# An antibody Fv against a ubiquitin-like protein from Stentor

Our target was a ubiquitin-like domain-containing protein from the ciliate Stentor coeruleus.

Target sequence: MEIRIQPSEYFMSDPFTISVPYTETLENTFYTITLTLNNYQVKEMNLFYKGRKLGPMNAKLNTFGLSDGETVELRKASSSCCVLI

The starting antibody: VH: DVQLQESGPSLVKPSQTLSLTCSVTGDSLSVPYLSWIRKFPGNRLEYMGYVFFDGTTGYNPSLKSRISITRDTSKNQYYLDLNSVTTEDTATYYCANNPLNYWGQGTLVTVSA VL: DIVLTQSPATLSVTPGNSVSLSCRASQSIKKYLHWYQQKSHESPRLLIKAASQSESGIPSRFSGSGSGTDFTLSINSVETEDFGMYFCQQGKTKLLTFGGGTKLEIK

Co-folded model of the target and the binder:
């Protein structure tokens, strides 16, 4: 499955594509992103799909309704906020 | 927070293999990208290489025939092996998480006959 | 290979004065340039990443600027705890490289 990553300005990167298994976890998806954004940590990252923050970290990507070729936003994570419900 | 600590021998003889361990602890239990860096006498830093969470590695070309970086996911430990050392390999060795914002304390390794 | 050239090699300064440290890359690294401080008997500490992004807990007197090939670390009103080595590092490639360092010492 190929997913287009749209980074926020904080990451100082053009959009890029990652290739991950359809059943991949969110955690390993972040690790795959760090191969391209090797100047940033996973703890600085949140992914958003259609305005919804993806989580928890052990969830599989296929549970979020993602399909091949879709775009997800990469946003800077807040250091003091936990929004997962 | 992630804490890294290097361990291994402080003295190695020429032609032997230098073997170091990096132990990772803290509230972040996974280090998807771990690097080894060394500082020579005279304060020059050299990036040695990395290992990624899937086991893939990248090595500095100047070391590629002598270096191995591996991991044990069950122990949250990372290993540096440098073969056929000479006195020119005398340095302080660091492990660091990518993007190099967490560093171990460093361990001085002296290569001497 | 991306070569980073730091200048000056040594910079002597009276505390309270401001200084600028230079790092020049042999080819464009966009903004993927990082600055580290290393004091005697300590590990390197990341000060600034991506040319201008200050790390958490770094005093505001440290700032970074530049893009492409020319980068500057500025220290406004140097304090006695700031003396030590400063390194730049490129993060454009997965195999990273460091500059030769600038020693900041008391004048």
């Amino acid at each position: 499955m190929e997913i287009r990553i749209q980074p926020s300005e904080y990451f100082m990167s053009d959009p890029f594509t990652i290739s991950v298994p359809y059943t991949e976890t969110l955690e390993n998806t972040f690790y795959t992103i760090t191969l391209t954004l090797n100047n940033y940590q996973v703890k600085e990252m949140n992914l958003f799909y259609k305005g919804r923050k993806l989580g928890p970290m052990n969830a599989k990507l296929n549970t979020f309704g993602l399909s091949d070729g879709e775009t997800v936003e990469l946003r800077k994570a807040s250091s003091s906020c936990c929004v997962l419900i | 927070d992630v804490q890294l600590q290097e361990s291994g021998p402080s003295l190695v003889k020429p032609s032997q293999t230098l073997s170091l361990t990096c132990s990772v602890t803290g509230d972040s239990l996974s280090v998807p990208y771990l690097s080894w860096i060394r500082k020579f006498p005279g304060n020059r830093l050299e990036y040695m290489g990395y290992v990624f969470f899937d086991g893939t590695t990248g090595y500095n070309p100047s070391l590629k025939s002598r270096i191995s970086i591996t991991r044990d996911t069950s122990k949250n430990q990372y290993y540096l092996d440098l073969n056929s050392v000479t006195t020119e390999d005398t340095a302080t060795y660091y492990c660091a998480n990518n993007p190099l914002n967490y560093w171990g304390q460093g361990t001085l390794v002296t290569v001497s006959a | 290979d991306i070569v980073l050239t730091q200048s000056p090699a040594t910079l002597s300064v009276t505390p309270g004065n401001s200084v600028s440290l230079s790092c020049r890359a042999s080819q464009s690294i966009k903004k993927y340039l990082h600055w580290y401080q290393q004091k005697s008997h300590e590990s390197p500490r990341l000060l600034i990443k991506a040319a201008s992004q200050s790390e958490s807990g770094i005093p505001s007197r440290f700032s970074g600027s530049g893009s492409g090939t020319d980068f500057t670390l500025s220290i406004n009103s140097v304090e006695t705890e700031d003396f030590g080595m400063y390194f730049c590092q490129q993060g454009k490639t997965k195999l990273l490289t460091f500059g030769g360092g600038t020693k900041l010492e008391i004048k």

With each chain numbered sequentially, the site ran from a target helix bearing Tyr31 and Leu35, through a loop spanning Asn38 to Gln41, to Lys43 and Glu44, with Tyr10 and Met12 alongside. VH covered the helix, VL reached Met12, and both met the loop.

None of these antibodies was made or tested, and every structure and outcome was computed.

## 1. VH P32G

We began with P32G in CDR-H1, where proline rested against the target's Tyr31. One would expect this variant, going by the model, to bind more weakly than the starting design. No reliable pose emerged. Glycine may have cost contact and rigidity in this version of the loop, and proline stayed.

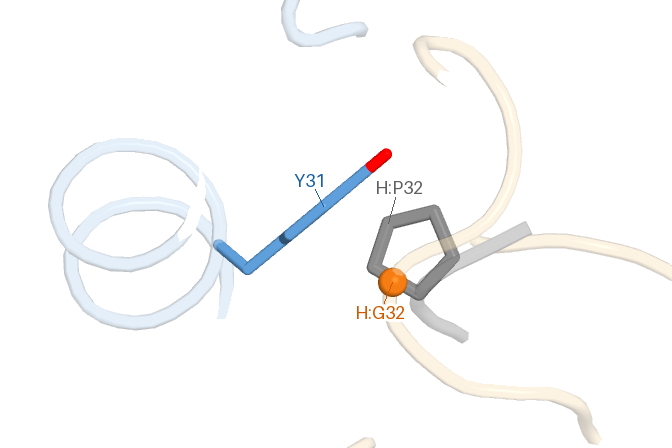
VH P32G near target Tyr31, with the old side chain gray, the new one orange and target residues blue. In every panel, a dashed line is a polar contact in that particular model; only those that persist from model to model count as bonds in the text.

## 2. VH N97E and VL K49Y

VH Asn97 grazed the target's Gln41, while VL Lys49 lay against target Tyr40 and formed a salt bridge with Glu44. N97E with K49Y rendered the antibody a far weaker predicted binder, and we dropped both. Its placement was uncertain. Removing a positive charge and adding a negative one plausibly suited the neighborhood of Glu44 poorly.

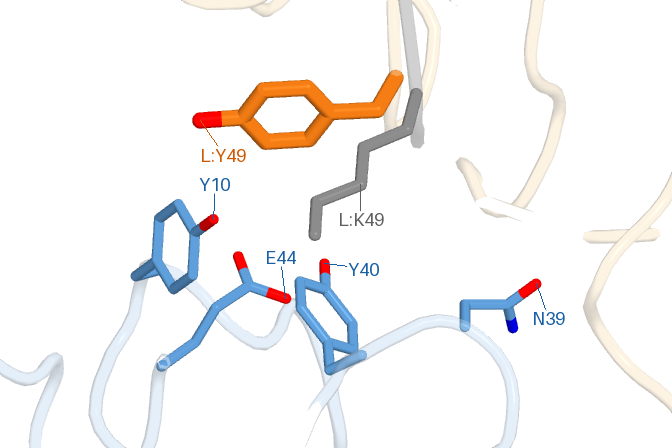
VL K49Y, overlaid on the earlier pose, with target Tyr10, Asn39, Tyr40 and Glu44.

## 3. VH N98R and VL T93P

VH Asn98 hydrogen-bonded to the backbone of target Asn38, a residue that VL Thr93 only brushed. The model said N98R with T93P weakened the interface, so neither was kept. It offered no trustworthy pose. Arginine may have been too long for that backbone bond, or proline may have distorted CDR-L3.

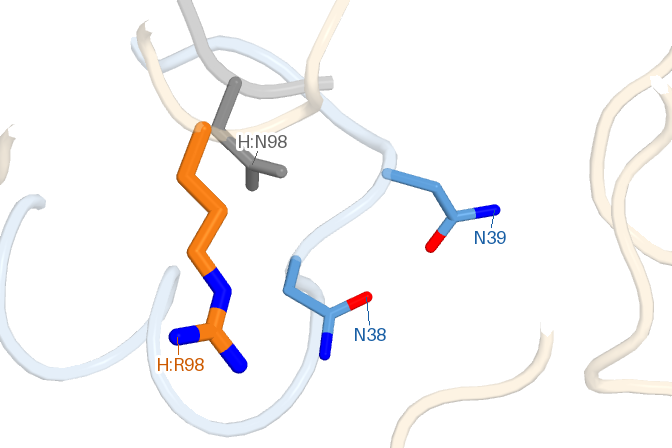
VH N98R with target Asn38 and Asn39.

## 4. VH P99L and VL G91W

VH Pro99 sat against the target's Asn39 and Gln41, and the backbone of VL Gly91 hydrogen-bonded to that same asparagine. The antibody bearing P99L and G91W badly underperformed the starting design in prediction and was discarded. It could not be placed with confidence, perhaps because the larger side chains crowded the target's loop.

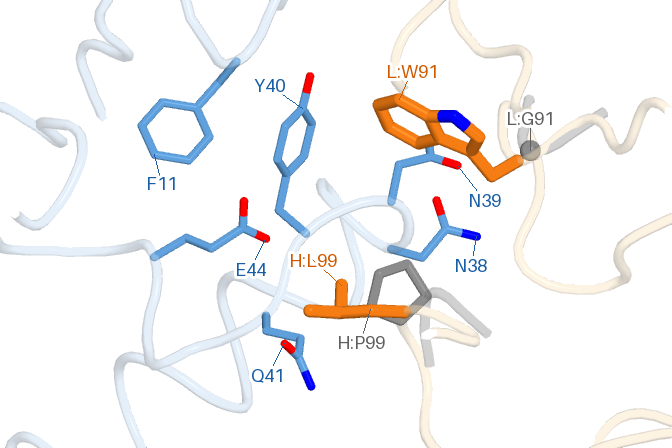
VH P99L and VL G91W, overlaid on the earlier pose, with target Phe11, Asn38 to Gln41, and Glu44.

## 5. VH P99A

Next came P99A alone, at that proline beside target Asn39 and Gln41. Introducing it raised the predicted affinity, giving a new best design so far. Alanine still touched Asn39 and added a backbone hydrogen bond to it; unlike proline, it has an amide hydrogen to donate. That, and its small size, probably helped. VH Leu29 also gained contact with target Glu27 and Tyr31, although VH Tyr102 lost its bond to target Lys43.

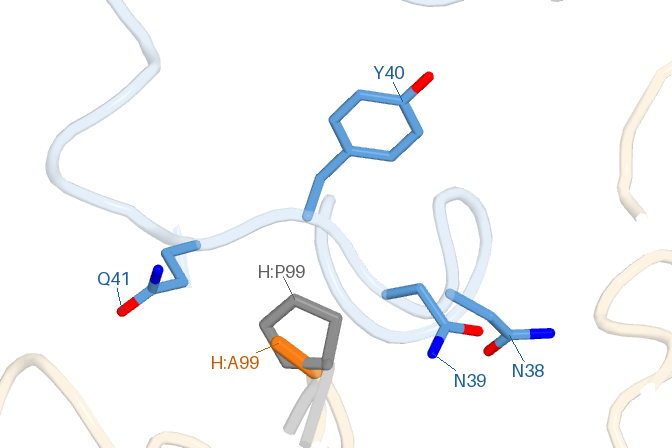
VH P99A with target Asn38, Asn39, Tyr40 and Gln41.

## 6. VL Y32Q

VL Tyr32 hydrogen-bonded to the backbone of target Met12 and leaned on Met12 and Ser13. The change was Y32Q, and the modelled hold on the target became tighter, so we carried it forward. Glutamine preserved the backbone bond without the ring's packing. A flexible polar group apparently sufficed, though the contacts did not explain the gain.

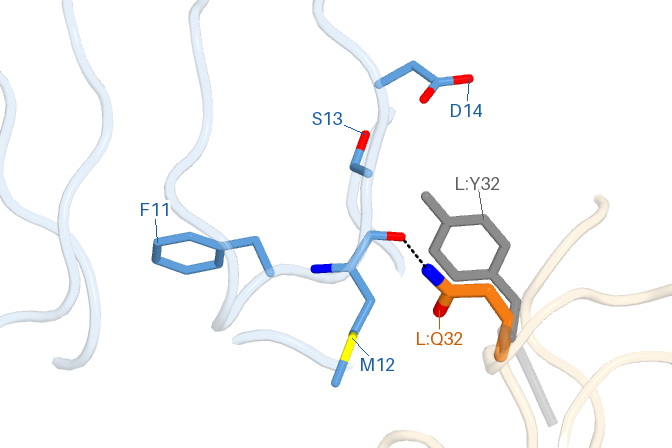
VL Y32Q with target Phe11, Met12, Ser13 and Asp14.

## 7. VH Y102T

By now VH Tyr102 only skimmed the target's Gln41 and Lys43. One would expect the Y102T variant, as modelled, to bind more weakly than the best design so far. Threonine made no lasting contact, probably being too short, and VL Thr93 lost a backbone bond to target Asn38. We retained tyrosine.

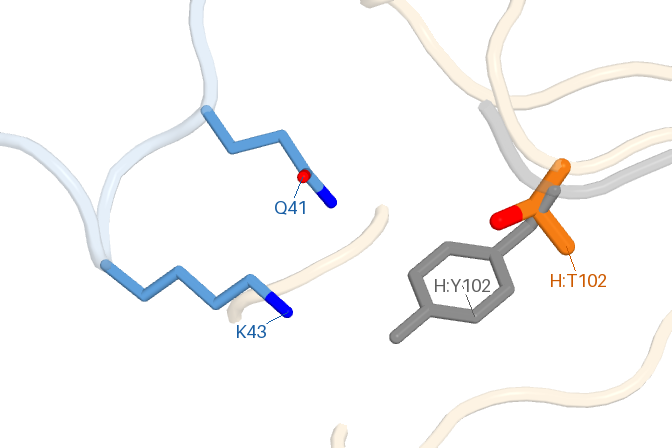
VH Y102T with target Gln41 and Lys43.

## 8. VH S30D and F53Y

VH Ser30 lightly touched target Gln41, and VH Phe53 lay against the helix at Asn28 and Tyr31. S30D with F53Y rendered the antibody a stronger predicted binder, and both were adopted. Tyrosine kept the ring contacts and added a hydrogen bond to target Glu24, while aspartate brushed Gln41 and the oppositely charged Lys43. Either mutation could have contributed.

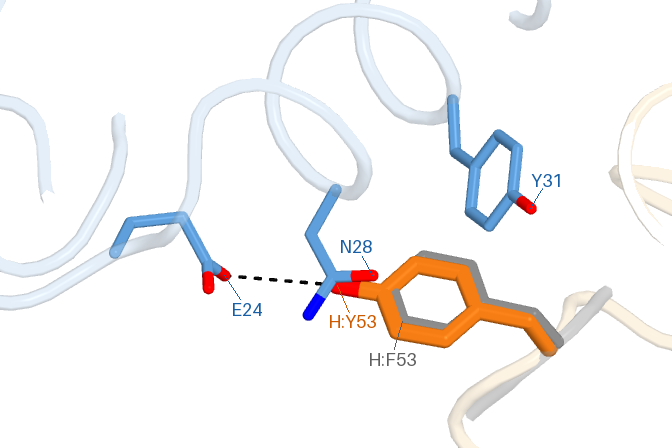
VH F53Y with target Glu24, Asn28 and Tyr31.

## 9. VH P32Q and VL G91L

VH Pro32 now contacted the target's Tyr31 and Thr34, and the backbone of VL Gly91 bonded to target Asn38. The model said P32Q with G91L greatly weakened the interface, and we kept neither. There was no dependable pose. As in trial 4, a bulky replacement for Gly91 may have lacked room, but again it was not tested alone.

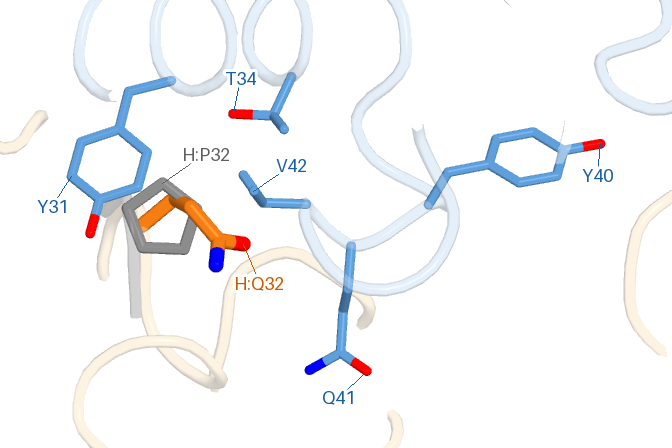
VH P32Q with target Tyr31, Thr34, Tyr40, Gln41 and Val42.

## 10. VH Y53S and N98Y

VH Tyr53 engaged the target's Glu24, Asn28 and Tyr31, while VH Asn98 bonded to the backbone of target Tyr40. The antibody bearing Y53S and N98Y fell far below the best design so far in predicted binding and was set aside. Its pose was unresolved. Serine presumably could not replace a ring against the helix, and tyrosine, like arginine earlier, may have been oversized at 98.

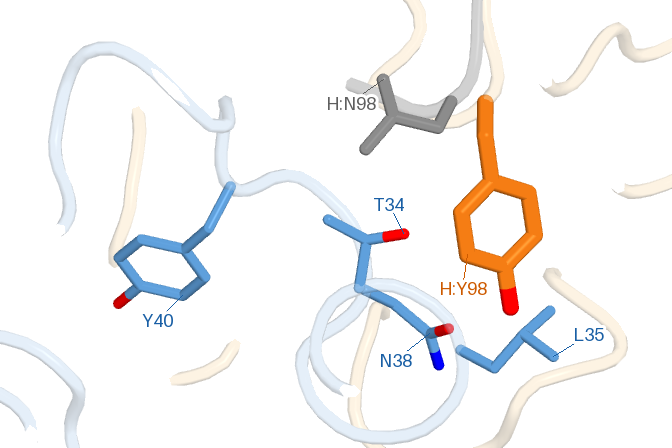
VH N98Y, overlaid on the earlier pose, with target Thr34, Leu35, Asn38 and Tyr40.

## 11. VH Y50I and N101L

VH Tyr50 rested on target Leu35, and VH Asn101 hydrogen-bonded to target Gln41. Introducing Y50I and N101L sharply lowered the predicted affinity, so both were reverted. No convincing pose was found. Leucine's side chain cannot hydrogen-bond, and isoleucine has less reach than tyrosine; either might have mattered.

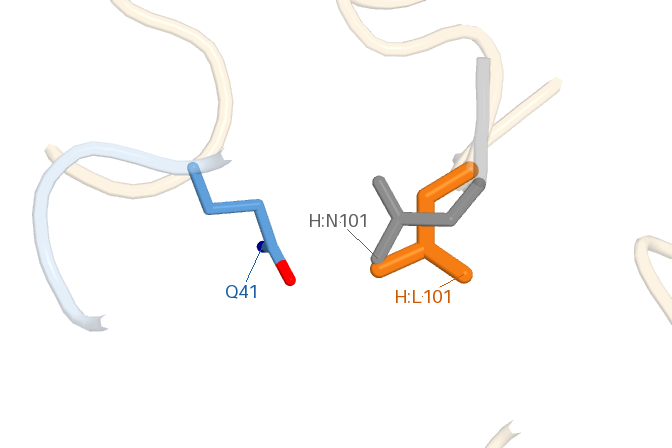
VH N101L, overlaid on the earlier pose, with target Gln41.

## 12. VL K94D

VL Lys94 made only glancing contact with the target's Leu35 and Asn38. The mutation was K94D, and the computed hold became looser, so lysine remained. Aspartate had no persistent contact, and neighboring VL Thr93 and Leu96 lost interactions with target Asn38. The shorter, oppositely charged residue may have shifted CDR-L3.

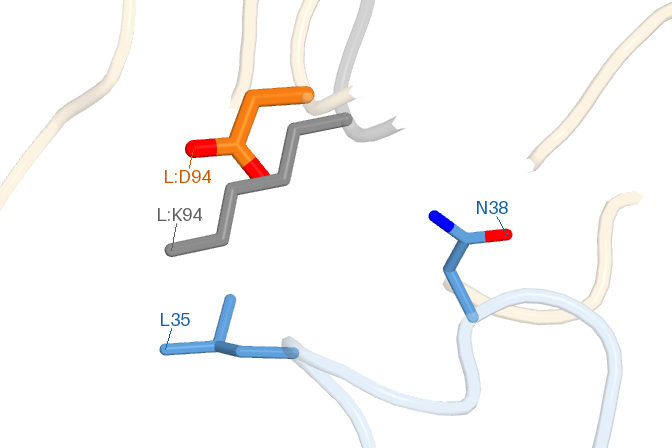
VL K94D with target Leu35 and Asn38.

## 13. VH P32G and G58F

This trial paired P32G with G58F. VH Pro32 lay against target Tyr31 and Thr34, while VH Gly58 had no stable target contact. One would expect this variant, from the calculation, to bind more tightly, and it became the best design so far.

Gly32 just grazed Tyr31, and Phe58 stayed off the target. Elsewhere, VH Asp30 gained a backbone bond to target Gln41, and VH Asn98 engaged Thr34 and the Asn38 backbone, while the bonds from VH Ala99 and VL Gln32 disappeared. Recall that P32G alone had hurt the starting design's prediction. The difference could have come from G58F or from the intervening mutations.

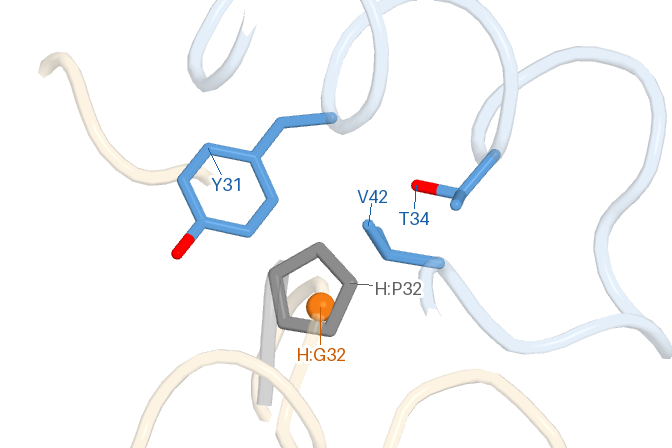
VH P32G with target Tyr31, Thr34 and Val42.

## 14. VH N97L

VH Asn97 still only brushed target Gln41. N97L by itself rendered the antibody a much weaker predicted binder and was rejected. Leucine found no steady partner. VH Asp1 lost a salt bridge to target Lys43, VH Leu29 left Glu27 and Tyr31, and VH Asp30 came close to the like-charged Glu27. The asparagine probably helped shape the binding loops, which would also fit trial 2.

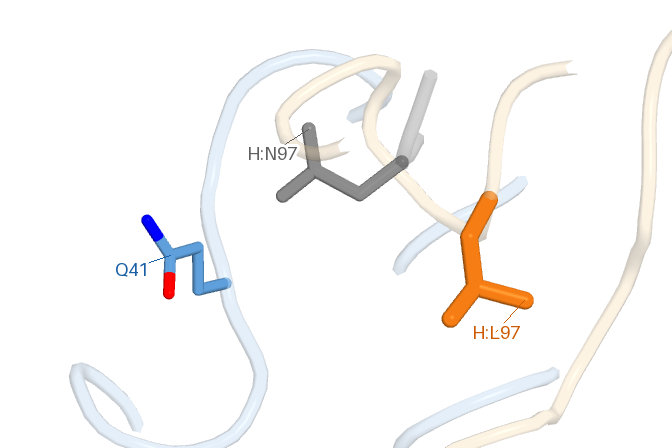
VH N97L with target Gln41.

## 15. VL K49W and A50D

VL Lys49 held the target's Asn39 backbone, Tyr40 and Glu44, while VL Ala50 skimmed Met12 and Tyr40. The model said K49W with A50D severely weakened the interface, and neither survived. The pose was unreliable. As in trial 2, an aromatic replaced the lysine and an acid was added, plausibly a poor match for Glu44.

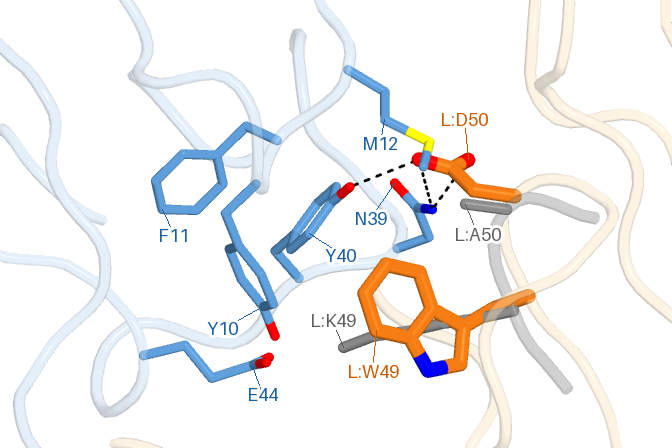
VL K49W and A50D, overlaid on the earlier pose, with target Tyr10, Phe11, Met12, Asn39, Tyr40 and Glu44.

## 16. VH G32Q and Y50N

VH Gly32 had slight contact with target Tyr31, and VH Tyr50 lay on target Leu35. The antibody bearing G32Q and Y50N greatly underperformed the best design so far in prediction and was not kept. Glutamine reached Tyr31, Thr34 and Val42, but Asn50 lost Leu35, and VH Leu29 left target Tyr31 and Met57. Those hydrophobic losses may have outweighed the new contacts, though neither mutation was isolated.

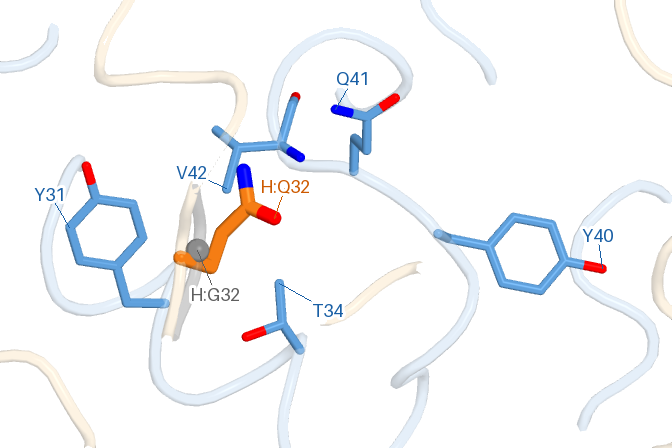
VH G32Q with target Tyr31, Thr34, Tyr40, Gln41 and Val42.

## What this target wanted

The overall best came from trial 13, carrying VH S30D, P32G, F53Y, G58F and P99A with VL Y32Q. It had a confidently modelled interface and was predicted to bind far better than the start.

The final antibody: VH: DVQLQESGPSLVKPSQTLSLTCSVTGDSLDVGYLSWIRKFPGNRLEYMGYVFYDGTTFYNPSLKSRISITRDTSKNQYYLDLNSVTTEDTATYYCANNALNYWGQGTLVTVSA VL: DIVLTQSPATLSVTPGNSVSLSCRASQSIKKQLHWYQQKSHESPRLLIKAASQSESGIPSRFSGSGSGTDFTLSINSVETEDFGMYFCQQGKTKLLTFGGGTKLEIK

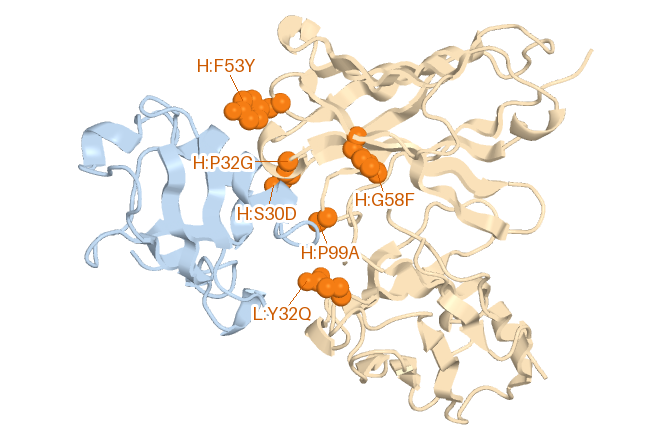
The final complex, with the target pale blue, the antibody pale orange and side chains differing from the start as orange spheres.

Against the target's Tyr31 and Leu35 helix, the predictions favored hydrophobic and aromatic side chains: VH Leu29, Tyr33, Tyr50, Phe52 and Tyr53, whose hydroxyl also reached Glu24. At the target's Asn38 to Gln41 loop, they favored small residues and compact hydrogen-bonding ones: VH Asn98, Ala99 and Asn101, and VL Gly91. Complementary charges flanked that loop, with VL Lys49 meeting Glu44 and VH Asp1 meeting Lys43, while VL Lys31 and Gln53 covered Met12.

The predictions disfavored bulk against the loop, removing rings from the helix face and replacing VL Lys49, although that evidence came from paired mutations. Single mutations also argued for keeping VH Asn97, VH Tyr102 and VL Lys94, even when they scarcely touched the target.